Student: The target is Immunity protein 53 of a polymorphic toxin system from Actinomycetes.

Target sequence: MIRFDLAEFAAAVHRCAPRWERAGIRWTLTFGPEYDKPAAWVDCETGDSTGHLIVWTSGEAELDTADLTTGIVHPTHYDLTGPQELHTCLDELTNRLTGTV

Starting nanobody: QVQLQESGGGLVQAGGSLRLSCAASGHTSIINAMGWFRQAPGKEREFVGAIRVRVGITSYADSVKDRFTISRDNAKNTVYLEMNNLKPEDTAVYYCAAGLGGLLGIRDGRYVDYWGQGTQVTVSS

This is the structural model for those sequences.
């Protein structure tokens, strides 16, 4: 079984960070505890919305965005097979926070 | 590590109400979602409801949707389950759950990272 590399996730987050910062999105990258199923995640915030994208070493990922003005939560699950698919998850996170038309 | 401590279980008559509490301690800053599961004798553990702890948005199982409410007190790192109009079918051990992921990860049970020990709720007819 191929274990997903959390360092690749961190690299992908750092490639997105300039775009987020230009859009006024605050972001924080966290690595979780070293237990049975290691994970890393990025939290993003605007004044009106939040996003939480977590990736586990299993390749599973969850994007959970919330619009604070409406109370709507939009969860999405991904089964990542390689780091190339990280841009899909991160683009979706970014689009939800920026309200892309 | 995170520890979860449930309280508030007990015996209540049908139609009654009960409030459960779950206090989180330890490295609580990594928790993104908390929720409740229950397990009746001879049945599988089932999802009851969950809350995004920092933003307060909730999700519930259809079977409890209009009767149960989850709320939070972030200053105390505590979530509550208010159960109203209780039925004998609600009799179960109720478990607090917490996770690093969002509501979907809790709801499906796949990525519950921390479990409490459980508290018994018994609803008599």
């Amino acid at each position: 079984m191929i274990r997903f590399d959390l360092a690749e996730f961190a690299a992908a987050v750092h490639r997105c960070a300039p775009r987020w910062e230009r859009a006024g999105i605050r972001w924080t990258l966290t690595f979780g505890p070293e237990y049975d199923k290691p994970a890393a995640w990025v939290d993003c915030e605007t004044g009106d919305s939040t996003g939480h994208l977590i990736v586990w070493t299993s390749g599973e990922a969850e994007l959970d965005t919330a619009d604070l003005t409406t109370g709507i939560v939009h969860p999405t699950h991904y089964d990542l097979t390689g780091p190339q698919e990280l841009h899909t998850c991160l683009d979706e996170l970014t689009n939800r926070l920026t309200g892309t038309v | 590590q995170v520890q979860l401590q449930e309280s508030g279980g007990g015996l209540v008559q049908a139609g009654g109400s009960l409030r459960l509490s779950c206090a989180a301690s330890g490295h609580t800053s990594i928790i993104n979602a908390m929720g409740w599961f229950r397990q009746a004798p001879g049945k599988e553990r089932e999802f009851v409801g969950a809350i995004r702890v920092r933003v307060g948005i909730t999700s519930y199982a259809d079977s409890v949707k209009d009767r149960f409410t989850i709320s939070r007190d972030n200053a105390k790192n505590t979530v509550y389950l208010e159960m109203n109009n209780l039925k004998p079918e609600d009799t179960a051990v109720y478990y607090c759950a917490a996770g690093l992921g969002g509501l979907l990860g809790i709801r499906d049970g796949r990525y519950v990272d921390y479990w409490g020990q459980g508290t018994q709720v018994t609803v008599s007819s």

All structures and binding changes here are computed predictions, unconfirmed by measurement.

True or false: swapping in N32A, G101L and L103F (numbered sequentially along the chain) weakens the binder.

Tutor: True, predicted binding is far weaker. Originally, binder N32 rests against target H52, G101 grazes target H52, I54, W56 and E62, and L103 contacts target D64 and V73. The mutant has no reliable placement, and no single swap can be blamed.

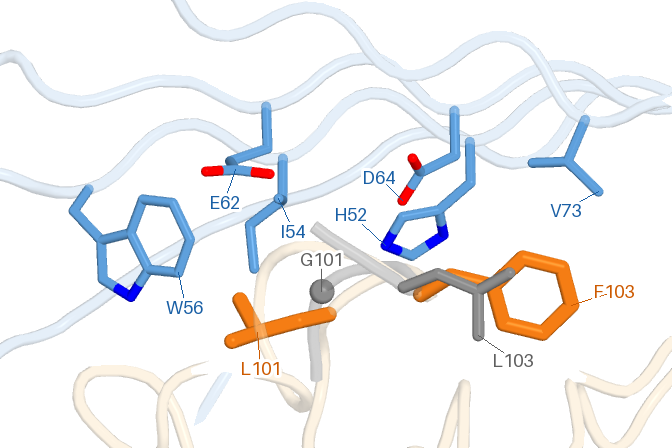
G101L and L103F near target H52, E62, D64 and V73, with old side chains gray, new ones orange and target residues blue. Dashes in these pictures mark polar contacts in a single prediction; a bond that most other predictions lack is treated as absent in the text.

Student: True or false: N32Y would boost affinity.

Tutor: True, predicted affinity rises sharply. This CDR1 tyrosine keeps the packing against target H52 and adds a hydrogen bond to target D64. Its longer reach probably lets it bridge the two, outweighing contacts lost by binder L103 and L104. This mutant becomes the running best.

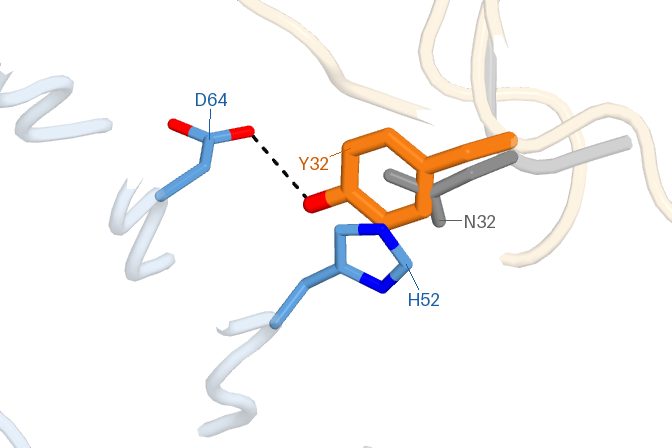
N32Y beside target H52 and D64.

Student: Does the mutant with Y32S, L100I and R110D gain or lose affinity against the running best?

Tutor: It is predicted to lose heavily, with no dependable bound structure. The swaps remove the new tyrosine, reshape the CDR3 leucine lying against target W41, and reverse a charge paired with target E60. Any of these could hurt.

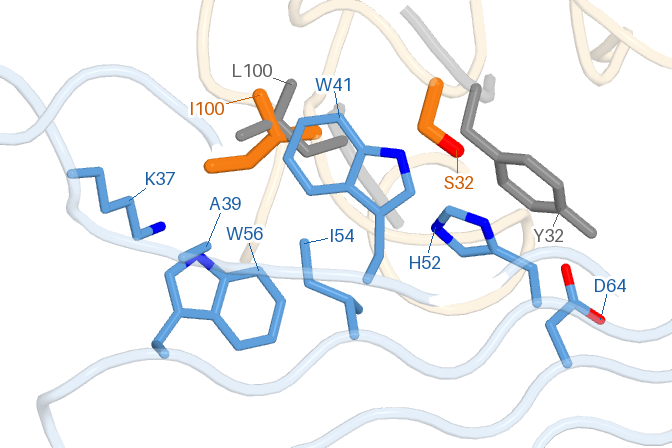
L100I and Y32S near target W41, H52 and D64.

Student: Is L103R deleterious to binding?

Tutor: No, it is modelled as neutral. The CDR3 leucine only brushes target E62, whereas arginine packs against it, though without a salt bridge. The running best keeps leucine.

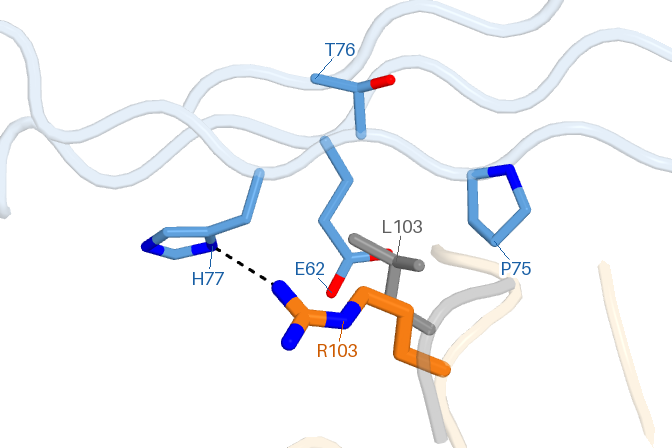
L103R near target E62, P75 and H77.

Student: Gain, loss or no change from S59M?

Tutor: A large predicted loss. The CDR2 serine skims target V73, while methionine finds no lasting contact. Binder Y32 loses its hydrogen bond to target D64, and binder R52 leaves target V73 and bonds to target T50, suggesting indirect damage.

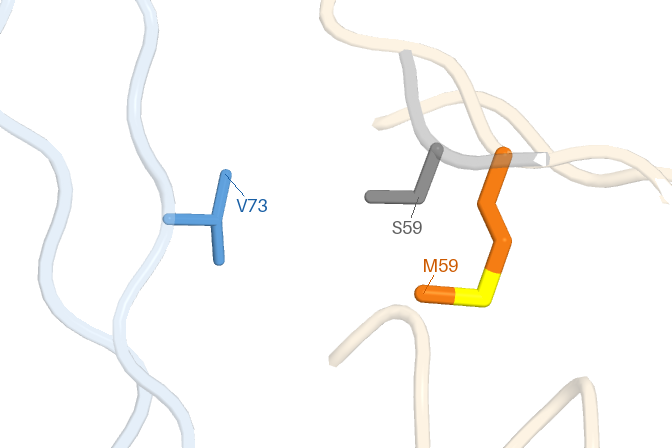
S59M beside target V73.

Student: Is the mutant with R52N, I57L and G101P better, worse or the same as the running best?

Tutor: Far worse in the predictions, with no trustworthy placement. In CDR2, R52 had a salt bridge to target D64, and I57 lay against target G71 and V73. Losing that charge, altering that fit or stiffening CDR3 with proline could each be responsible.

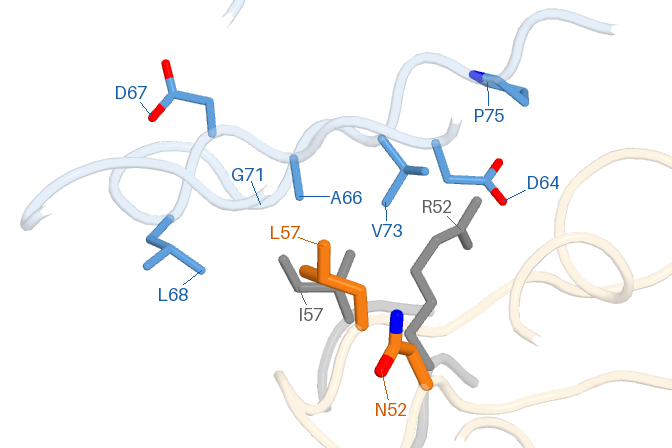
I57L and R52N near target D64, G71 and V73.

Student: True or false: Y114F makes a weaker binder.

Tutor: False; predicted binding barely shifts. The CDR3 tyrosine has no stable target contact, and phenylalanine picks up packing against target Y35 without evident benefit. The swap is not kept.

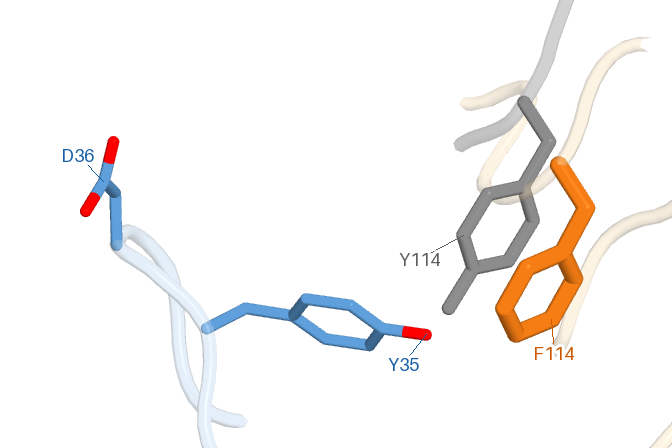
Y114F near target Y35 and D36.

Student: True or false: I30V would raise affinity.

Tutor: False; computed affinity stays level. Either side chain at this CDR1 position sits against target P33 and W41, so isoleucine's extra carbon seems dispensable. The binder retains I30.

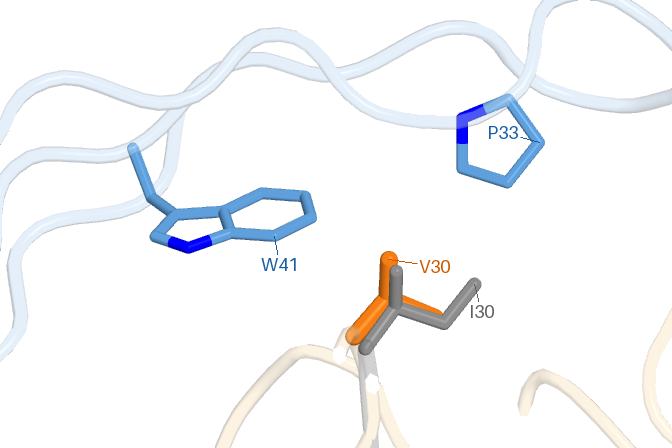
I30V beside target P33 and W41.

Student: Explain whether Y111F gains or loses affinity.

Tutor: Neither; predicted affinity is conserved. Both rings at this CDR3 position press against target W56, E60 and H77. Only the hydroxyl's hydrogen bond to H77 disappears, suggesting that the ring does the work. The running best is unchanged.

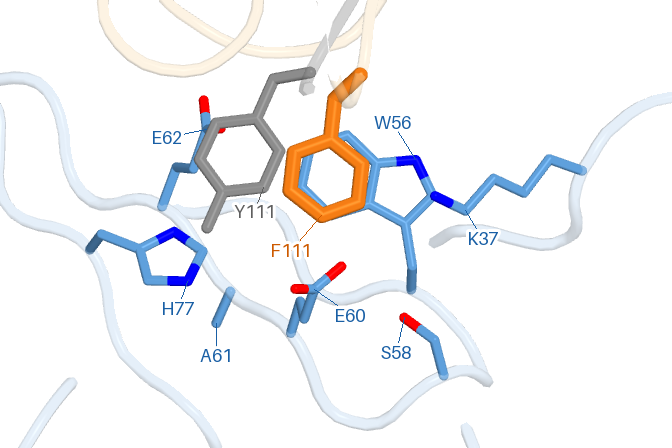
Y111F near target W56, E60 and H77.

Student: Is G101D deleterious?

Tutor: Yes, severely so in the predictions. The CDR3 glycine lightly touches target H52, I54, W56 and E62, and the mutant cannot be placed with confidence. Aspartate probably crowds this partly hydrophobic spot.

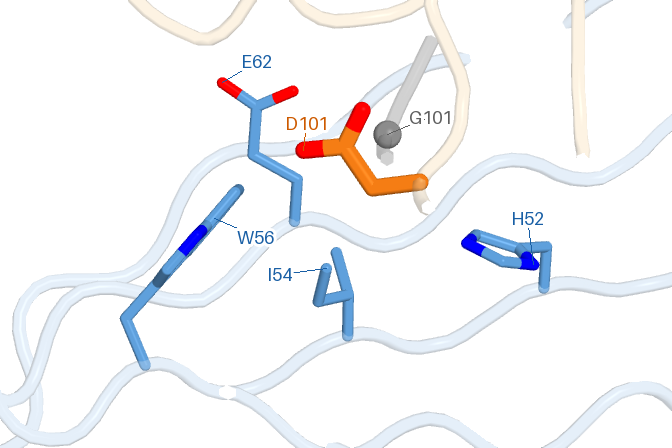
G101D among target H52, I54, W56 and E62.

Student: Gain, loss or no change from S59Y?

Tutor: A steep computed loss. Like methionine, tyrosine trades serine's light touch on target V73 for no stable contact, and binder R52 again comes off V73. New hydrogen bonds from CDR3 to target E60 and E62 do not compensate. Bulk here may disturb CDR2.

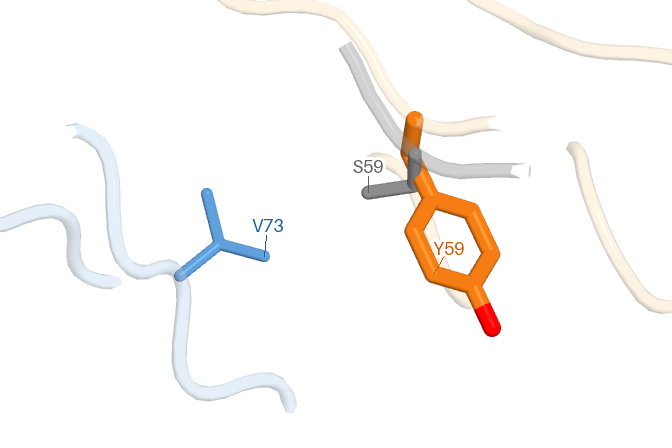
S59Y beside target V73.

Student: Is the mutant with V55I, G101L and R107G better, worse or the same?

Tutor: Much worse, as modelled. Binder residue 55 still meets target L68, and residue 107 has no firm contact either way. Binder L101 now packs against target H52, I54 and E62, but binder G102 loses its backbone bond to E62, and R110 its salt bridge to target E60. Leucine may displace the loop, though its effect is not isolated.

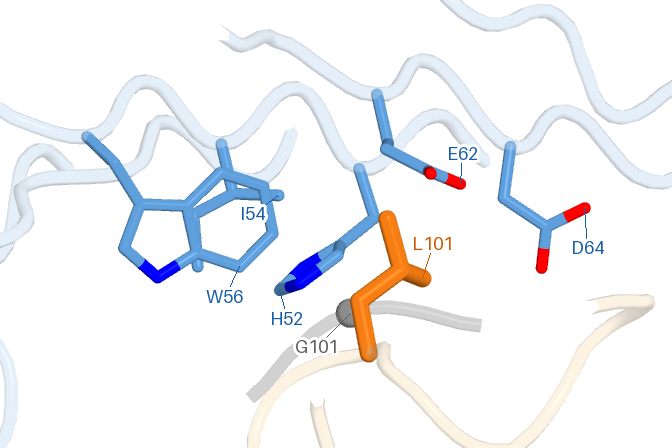
G101L among target H52, I54, W56 and E62.

Student: True or false: L103K weakens binding.

Tutor: True, predicted binding is far weaker. Leucine only grazes target E62, yet the lysine mutant has no reliable pose. Arginine is tolerated here, so positive charge alone is an unlikely cause, and the contacts do not explain the difference.

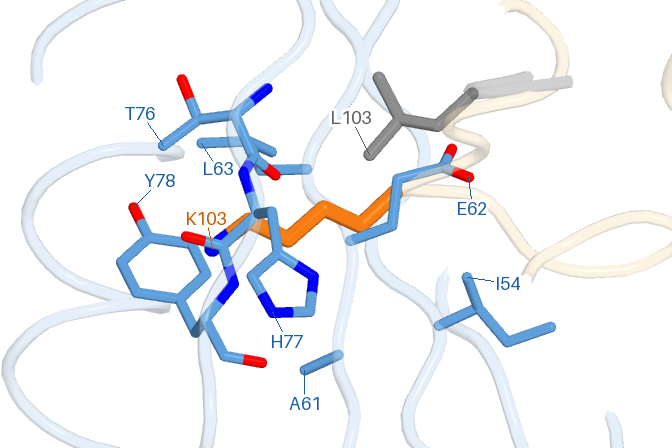
L103K laid onto the earlier design's pose, near target E62, T76 and H77.

Student: True or false: Y32R would boost affinity.

Tutor: False; expected affinity falls sharply. Arginine still packs against target H52 and adds a hydrogen bond to it, but abandons target D64. It pairs with target D43 while binder R54 loses that same partner, so one salt bridge seems merely to replace another.

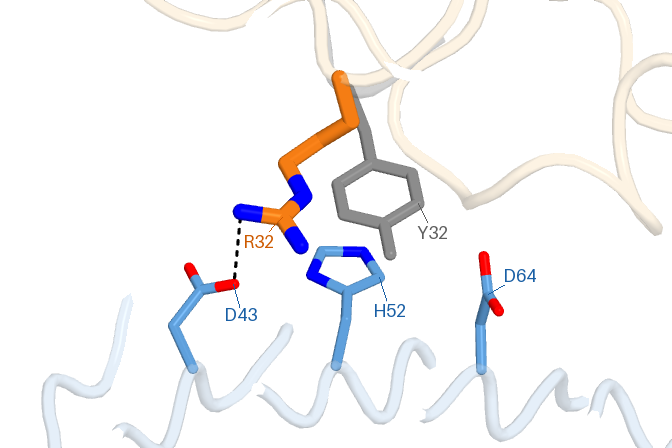
Y32R near target D43, H52 and D64.

Student: Does G101K gain or lose affinity?

Tutor: It loses a great deal of predicted affinity. Glycine's light contacts around target I54 and W56 give way to an uncertain placement. Since both charges fail here, lack of room or a need for glycine's flexibility is the likelier reason.

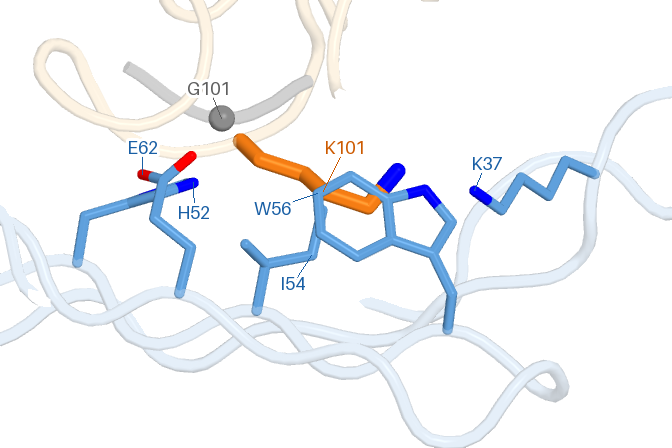
G101K laid onto the earlier design's pose, near target H52, I54, W56 and E62.

Student: Is Y32T deleterious?

Tutor: Yes, the predicted loss is large. Threonine packs against target H52 and hydrogen-bonds to it, but appears too short to reach target D64. Binder L103 and G105 regain contacts, while binder R54 and R110 lose their salt bridges.

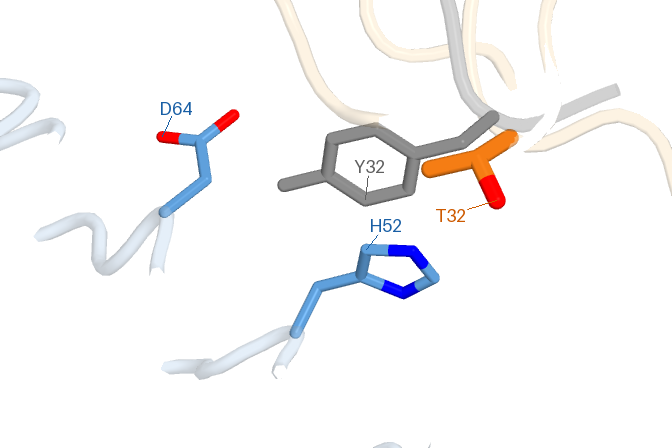
Y32T beside target H52 and D64.

Student: Gain, loss or no change from L100F, L103R and Y111F together?

Tutor: A predicted gain. Binder F100 keeps leucine's contact with target W41 and backbone bond to target H52, and also reaches target P33. Binder R103 engages target E62 and P75, F111 exchanges target H77 for K37, and R107 gains a salt bridge to target E60. L103R and Y111F are each neutral alone, but L100F is never tested separately, so the credit belongs to the combination. All three enter the running best.

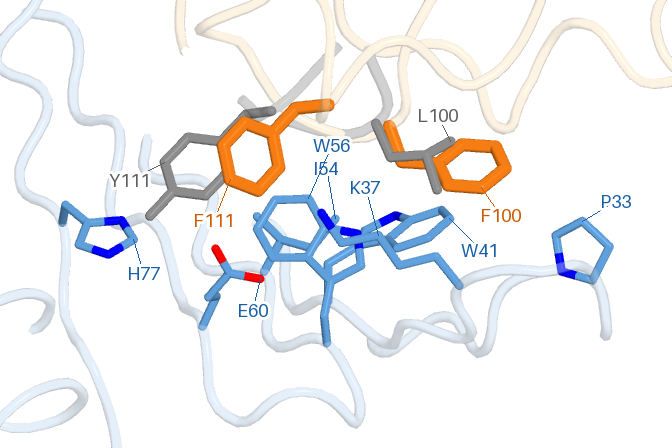
Y111F and L100F near target P33, K37, W41, W56 and E60.

Student: Is R52T better, worse or the same as that running best?

Tutor: Far worse, by prediction. Arginine forms a salt bridge with target D64 and leans on target V73, whereas threonine holds neither. Binder R103 and R110 also lose contacts, so R52 may steady the wider interface.

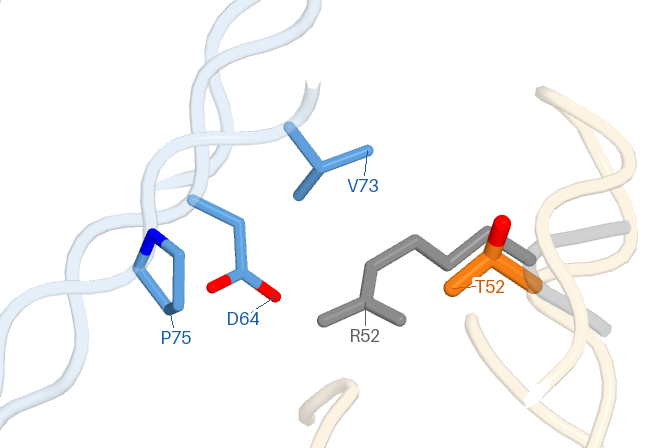
R52T near target D64, V73 and P75.

Student: True or false: D113E makes a weaker binder.

Tutor: False, it is predicted to bind more strongly. The CDR3 aspartate has no lasting contact, but glutamate, one carbon longer, hydrogen-bonds to target W56. Binder R103 and R107 gain salt bridges to target E62 and D79 respectively, although binder G102 loses its backbone bond to E62. The extra reach may settle the loop against this acidic patch. The swap is kept.

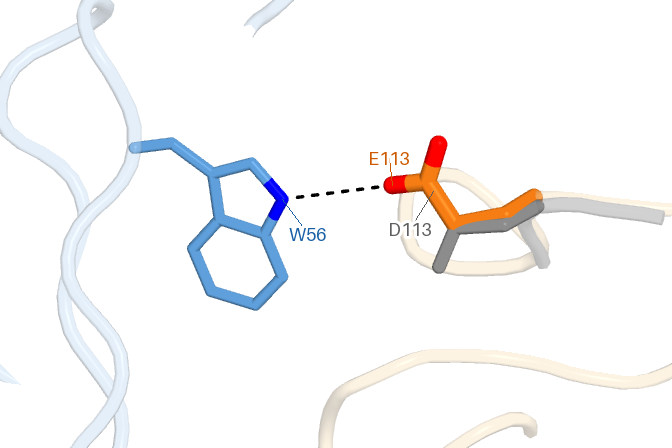
D113E beside target W56.

Student: Which design is best overall?

Tutor: The one carrying N32Y, L100F, L103R, Y111F and D113E. It is predicted to bind far better than the start, with a confidently modelled interface.

Final sequence: QVQLQESGGGLVQAGGSLRLSCAASGHTSIIYAMGWFRQAPGKEREFVGAIRVRVGITSYADSVKDRFTISRDNAKNTVYLEMNNLKPEDTAVYYCAAGFGGRLGIRDGRFVEYWGQGTQVTVSS

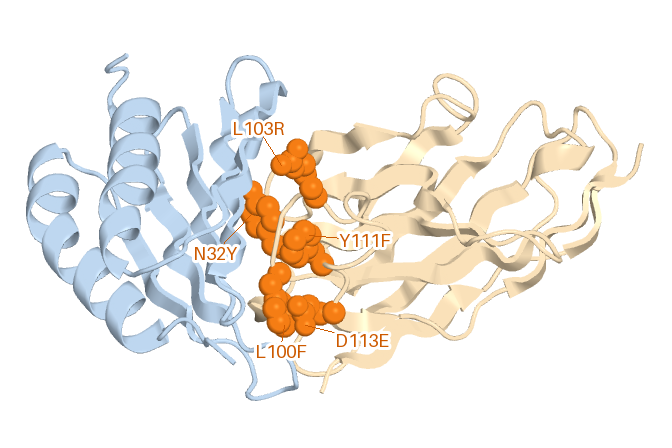
The whole final complex, with the target pale blue, the binder pale orange and side chains that differ from the start as orange spheres.

Student: What does this target want from a binder?

Tutor: The predictions favor arginines facing its acidic residues: binder R52 with target D64, R54 with target D43, R103 with target E62, R107 with target E60 and D79, and R110 with target E60. Of these, R52 has the clearest support from a single swap. They also favor tyrosine at binder position 32, spanning target H52 and D64, and glutamate at binder position 113, reaching target W56.

Hydrophobic side chains complete the modelled fit. Binder F100 and either isoleucine or valine at position 30 cover target P33 and W41. An aromatic ring at binder position 111 meets target W56, and binder V55 and I57 lie against target L68, G71 and V73.

Within the binder, the predictions argue against replacing G101, putting bulky residues at 59, shortening R52, exchanging Y32 for arginine or threonine, or using lysine at 103. Even on this acidic surface, they favor added positive charge only where the side chain fits.